Designing a minibinder against a Rap1a immunity protein domain

The target is a Rap1a immunity protein domain-containing protein from Alphaproteobacteria.

Target sequence: MILLAAAVLISPPGMIDDSDARRIHGFDPSPDCAEWTEARRRNGPRAGALEAWVSGVLAGYNLYHPNGHRDILRGTDLAGAYAWIDNRCLADPDEALPDITIDLIAEFQIRTR

Starting minibinder: SLAEELRRRLEENPGDFAKVFQEEQIKFLRRLKDKGADIEAFERAPFLMYRLFQAILDDDPEADRIERELEALVN

All structures here are predicted, and each verdict on binding is computed from the modelled interface rather than measured.

Round 1. The binder swap P46→F gives a poorer predicted binder than the starting design. The proline, in binder helix 3, rests against target G56 and V57, whereas the variant cannot be placed reliably. A phenyl ring may be too bulky for this close approach to the target helix.

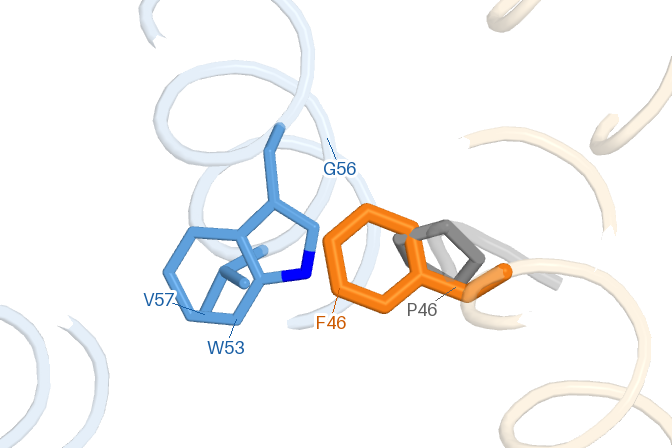
P46→F beside target W53, G56 and V57, with the old side chain gray, the new one orange and target residues blue. Only one of the repeated predictions is pictured each time, with dashes for its possible hydrogen bonds; the description keeps to bonds found in a majority of the models.

Round 2. F42→D also makes a poorer predicted binder. The phenylalanine in helix 3 covers target G60 and Y64; with aspartate, no dependable arrangement emerges. Burying a charge against this uncharged patch is probably costly.

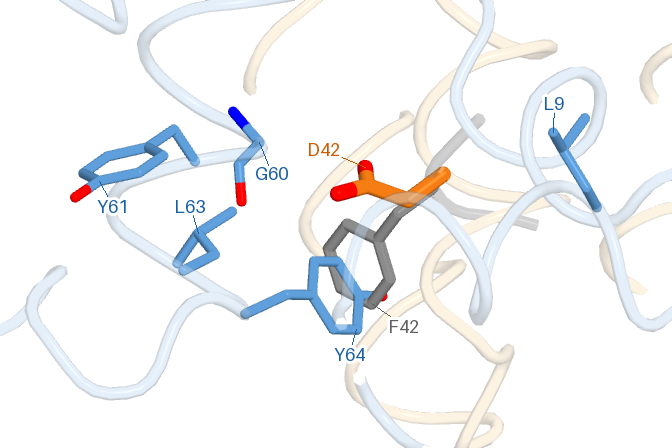
F42→D with target G60, Y61, L63 and Y64.

Round 3. With I26→T, the design is a poorer predicted binder. The isoleucine in helix 2 only grazes target A59, yet the variant's placement becomes uncertain. So slight a contact does not explain the loss.

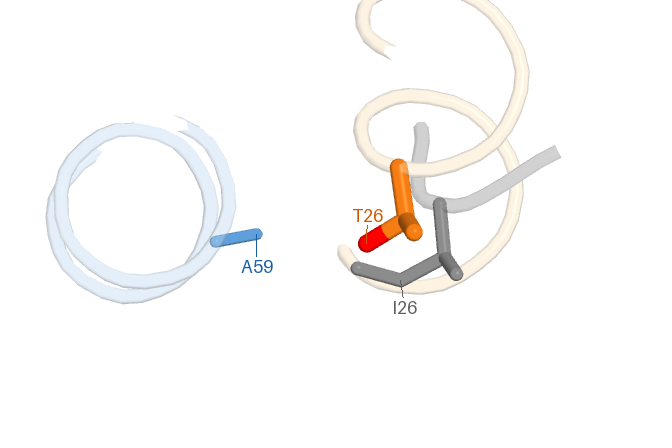
I26→T next to target A59.

Round 4. F21→E yields a much poorer predicted binder. The helix 2 ring lies on target A49 and A52, and the glutamate variant finds no convincing fit. Those alanines offer a nonpolar surface that likely suits a ring and cannot compensate a buried carboxylate.

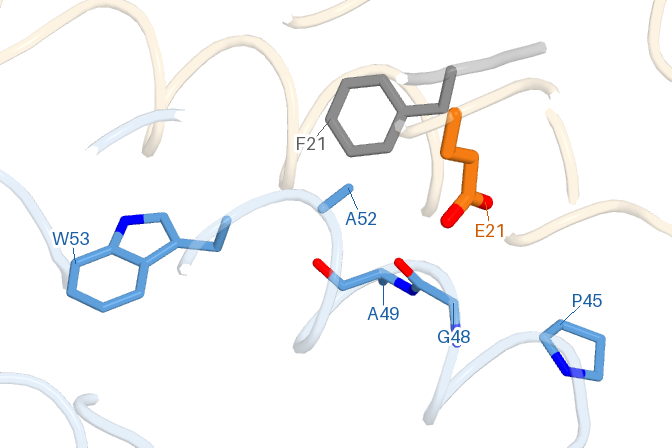
F21→E near target G48, A49 and A52.

Round 5. Q54→E produces a better predicted binder and becomes the current lead. The glutamine in helix 3 brushes target R46 and A49, while glutamate brushes only R46. Attraction to that positive arginine may help, although other contacts shift too. Binder F21 moves from target A52 to G48, and binder I39 and F53 pick up target R22 and A52, respectively. Binder A18 loosens from target G48, and binder Y50 loses its hydrogen bond to target R46.

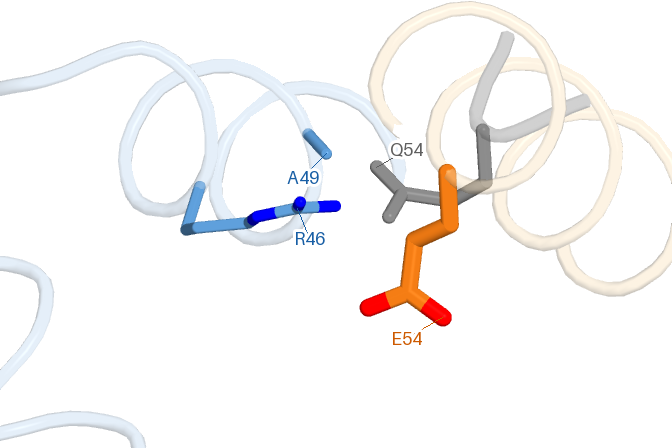
Q54→E beside target R46 and A49.

Round 6. K33→M + F47→R + Y50→I + L57→E is a much poorer predicted binder than the current lead. Beforehand, binder K33 meets target L63, F47 meets target G26 and F27, Y50 spans target A49, L50 and W53, and L57 meets target P45 and R46. Afterward, the binding arrangement is unresolved. Losing two rings and putting charges at packing sites plausibly hurts, but no single swap can be blamed.

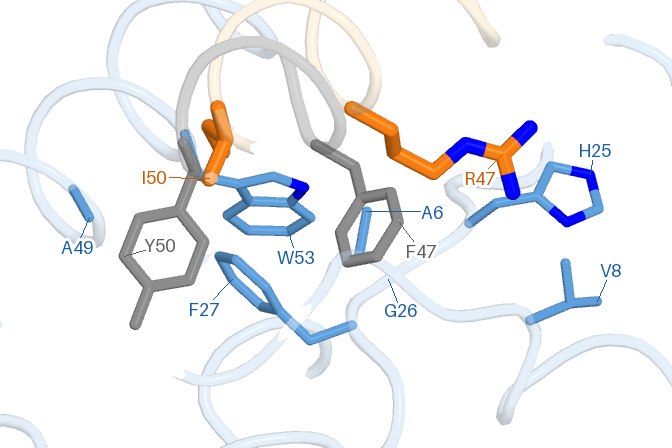
F47→R and Y50→I with target G26, F27, A49 and W53.

Round 7. I39→P leaves a far poorer predicted binder. The isoleucine in helix 3 leans on target R22 and Y64, and the proline variant has no trustworthy placement. Proline has less reach and lacks a backbone amide hydrogen, so it may disturb both packing and the local helix.

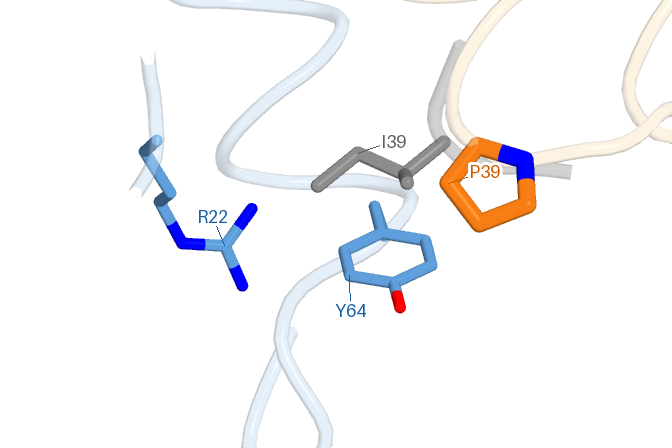
I39→P, laid onto the earlier design's pose, near target R22 and Y64.

Round 8. A18→R makes a much better predicted binder and joins E54 in the current lead. The helix 2 alanine scarcely reaches target G48 and E51. Arginine forms a salt bridge with target E51 and a hydrogen bond to target N43, which apparently outweigh its closeness to the positive target R40. Neighboring binder F17 also gains packing against target G44 and G48, while binder I39 leaves target R22.

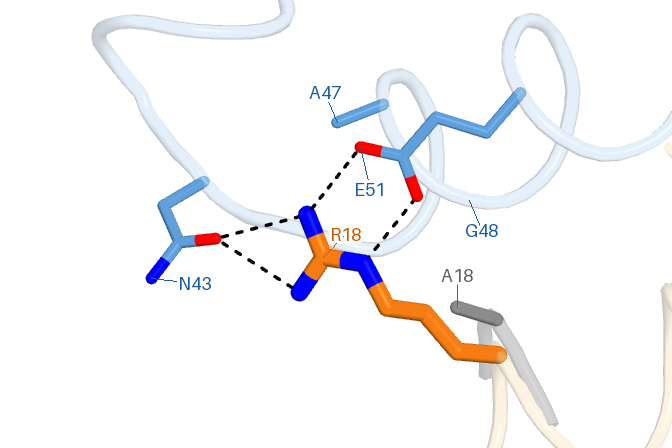
A18→R among target N43, A47, G48 and E51.

Round 9. After F21→W, the design is a poorer predicted binder. Phenylalanine covers target G48 and A49, but tryptophan keeps only G48. Binder Y50 gains a hydrogen bond to target E35, while binder E54 approaches that same negative residue and loses the salt bridge it makes with target R46 in the current lead. The larger ring may nudge the interface out of alignment.

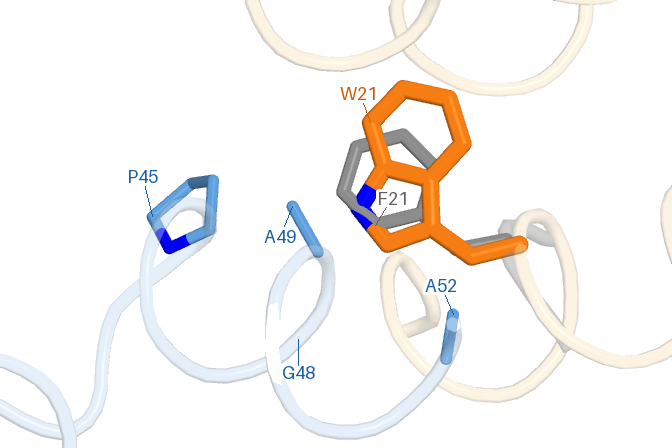
F21→W with target P45, G48, A49 and A52.

Round 10. L57→D results in a much poorer predicted binder. Leucine in helix 3 sits against target P45, which aspartate hardly reaches. The proline ring probably needs a nonpolar partner, and even the adjacent positive target R46 does not appear to compensate.

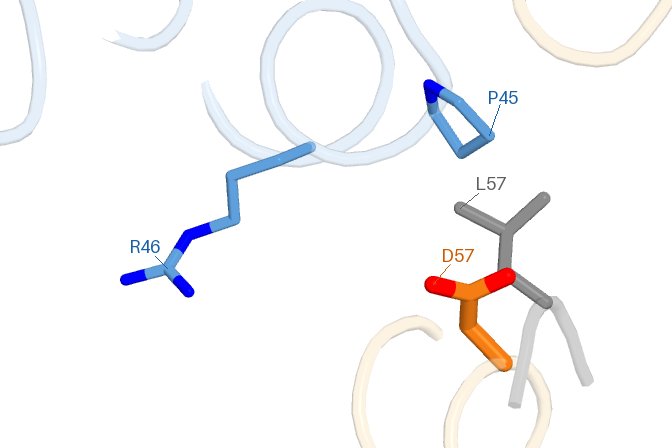
L57→D beside target P45 and R46.

Round 11. F53→Y gives a comparable predicted binder, so the current lead stands. Either ring, projecting from helix 3, covers target A49 and A52, suggesting room for the hydroxyl. Binder Q22 and Q25 gain packing against target A52, while Q25 leaves target G56.

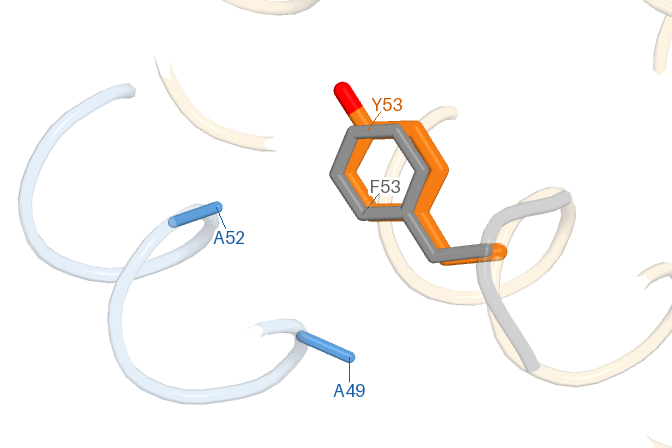
F53→Y over target A49 and A52.

Round 12. F17→Q + R18→N + Q25→N + Y50→L makes a far poorer predicted binder. In the current lead, F17 covers target G44, P45 and G48, and R18 bonds with target N43 and E51. Binder Q25 hydrogen-bonds to the target A52 backbone, and Y50 nestles among target P31, A49, L50 and W53. The variant cannot be positioned with confidence. Lost rings and shortened polar side chains could each contribute, but their effects are inseparable here.

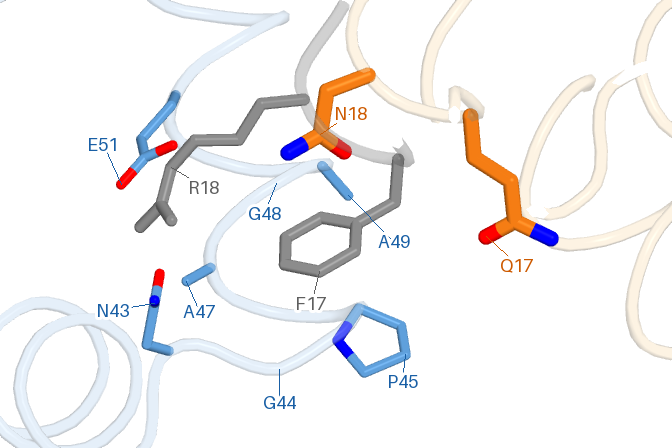
R18→N and F17→Q near target N43, G44, P45, G48 and E51.

Round 13. Q22→I leaves predicted binding about unchanged and is not kept. Glutamine in helix 2 hydrogen-bonds to target S55 and Y82, whereas isoleucine rests on target A52. Binder Q25 shifts its packing from target G56 to A52, and binder L48 reaches target F27. New packing may offset the lost hydrogen bonds.

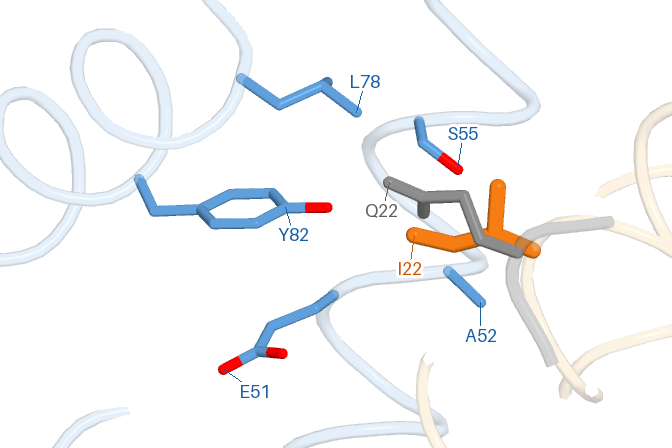
Q22→I with target A52, S55 and Y82.

Round 14. With F53→V comes a much poorer predicted binder. Valine makes no lasting target contact where phenylalanine covers target A49 and A52, and binder F47 loses touch with target W53. Since tyrosine is tolerated, this position seems to need the reach and breadth of a ring.

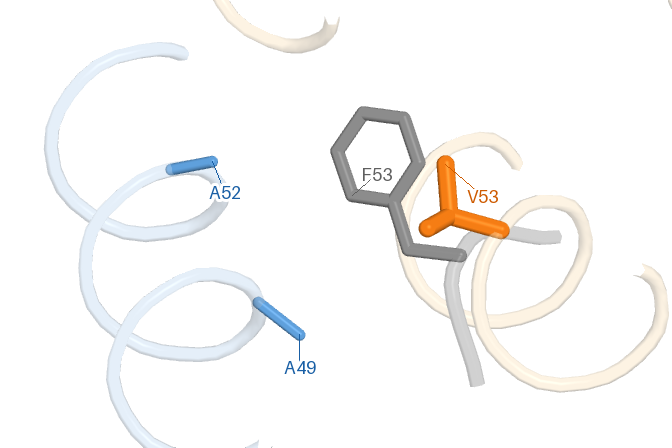
F53→V opposite target A49 and A52.

Round 15. E67→S makes neither a better nor a poorer predicted binder, and the current lead stays. Neither side chain at this helix 4 position steadily touches the target, which probably explains the indifference.

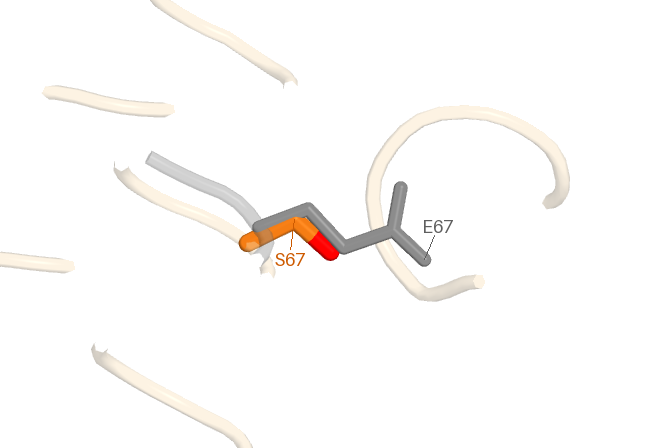
E67→S, with no target residue near enough to draw.

Round 16. V20→I + F42→A + P46→I + F53→Y is a better predicted binder, and all four swaps enter the current lead. Binder position 20, in helix 2, remains without a lasting target contact. Binder A42 keeps target Y64 but gives up G60 and L63, while binder I46 adds target W53 to G56 and V57. Binder Y53 still covers target A49 and A52. Elsewhere, the binder A37 backbone gains a hydrogen bond to target Y64, and binder F47 leaves target W53. Isoleucine may fit position 46 where phenylalanine does not, and alanine at 42 avoids aspartate's charge. However, only F53→Y has been tested alone, with little effect, so the gain belongs to the combination.

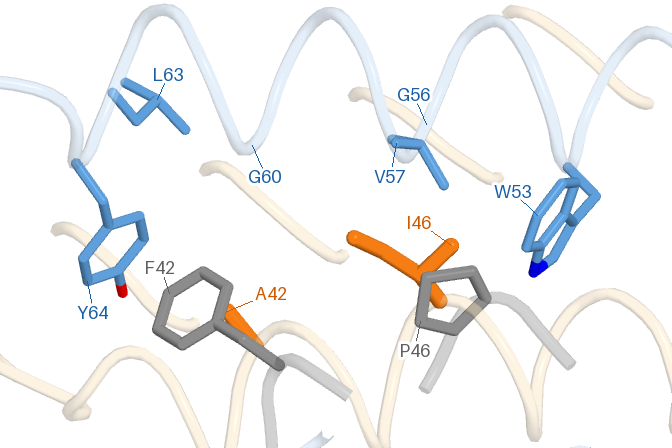
P46→I and F42→A along target W53, G56, V57, G60, L63 and Y64.

Round 17. E54→W gives a poorer predicted binder. Glutamate forms a salt bridge with target R46, whereas tryptophan merely lies against it. Together with round 5, this suggests that negative charge matters more here than bulk.

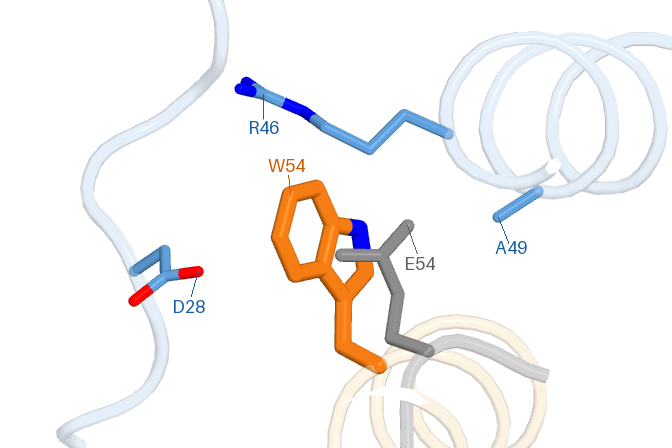
E54→W near target D28, R46 and A49.

Round 18. F47→M yields a roughly equivalent predicted binder and is not carried forward. Methionine in helix 3 preserves the packing against target G26 and F27, so a ring seems optional. Meanwhile, binder F17 loses target G44, P45 and G48, as binder R18 gains packing against target G48 and hydrogen bonds to the backbone of target N43 and G44.

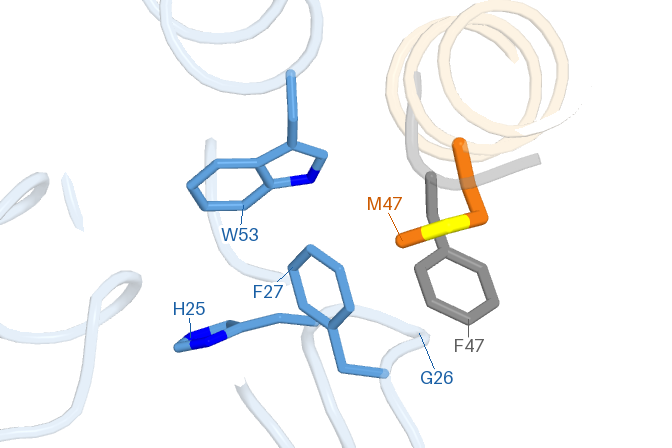
F47→M beside target H25, G26, F27 and W53.

The best design is the lead from round 16, a much better predicted binder than the start, with a confidently modelled interface. It carries A18→R + V20→I + F42→A + P46→I + F53→Y + Q54→E.

Final sequence: SLAEELRRRLEENPGDFRKIFQEEQIKFLRRLKDKGADIEAAERAIFLMYRLYEAILDDDPEADRIERELEALVN

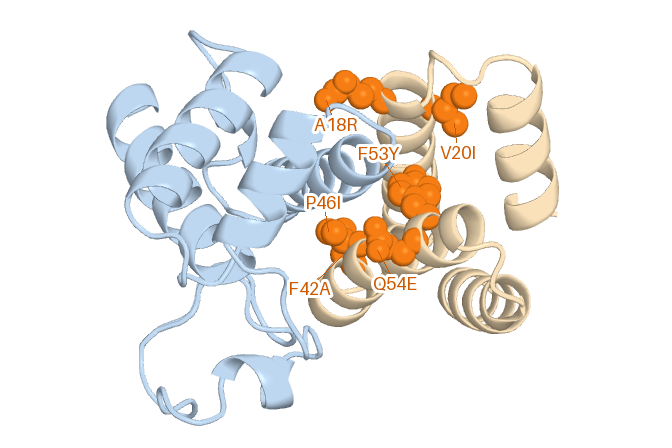
The final complex, with the target pale blue, the binder pale orange and side chains that differ from the start as orange spheres.

Against this target, the predictions favor close nonpolar packing along its glycine- and alanine-rich helix. On the binder, that means phenylalanine at 21, phenylalanine or tyrosine at 53, leucine at 57, and isoleucine at 39. Isoleucine at 46 and alanine at 42 are supported only as part of a combination, while 47 accepts phenylalanine or methionine. Binder F17, Q25 and Y50 also carry modelled contacts, though none is tested alone. Around this core, the predictions favor complementary charges: arginine at 18 for target E51 and glutamate at 54 for target R46. They disfavor acidic side chains at binder positions 21, 42 and 57, oversized rings at 21 and 46, tryptophan at 54, valine at 53, threonine at 26 and proline at 39.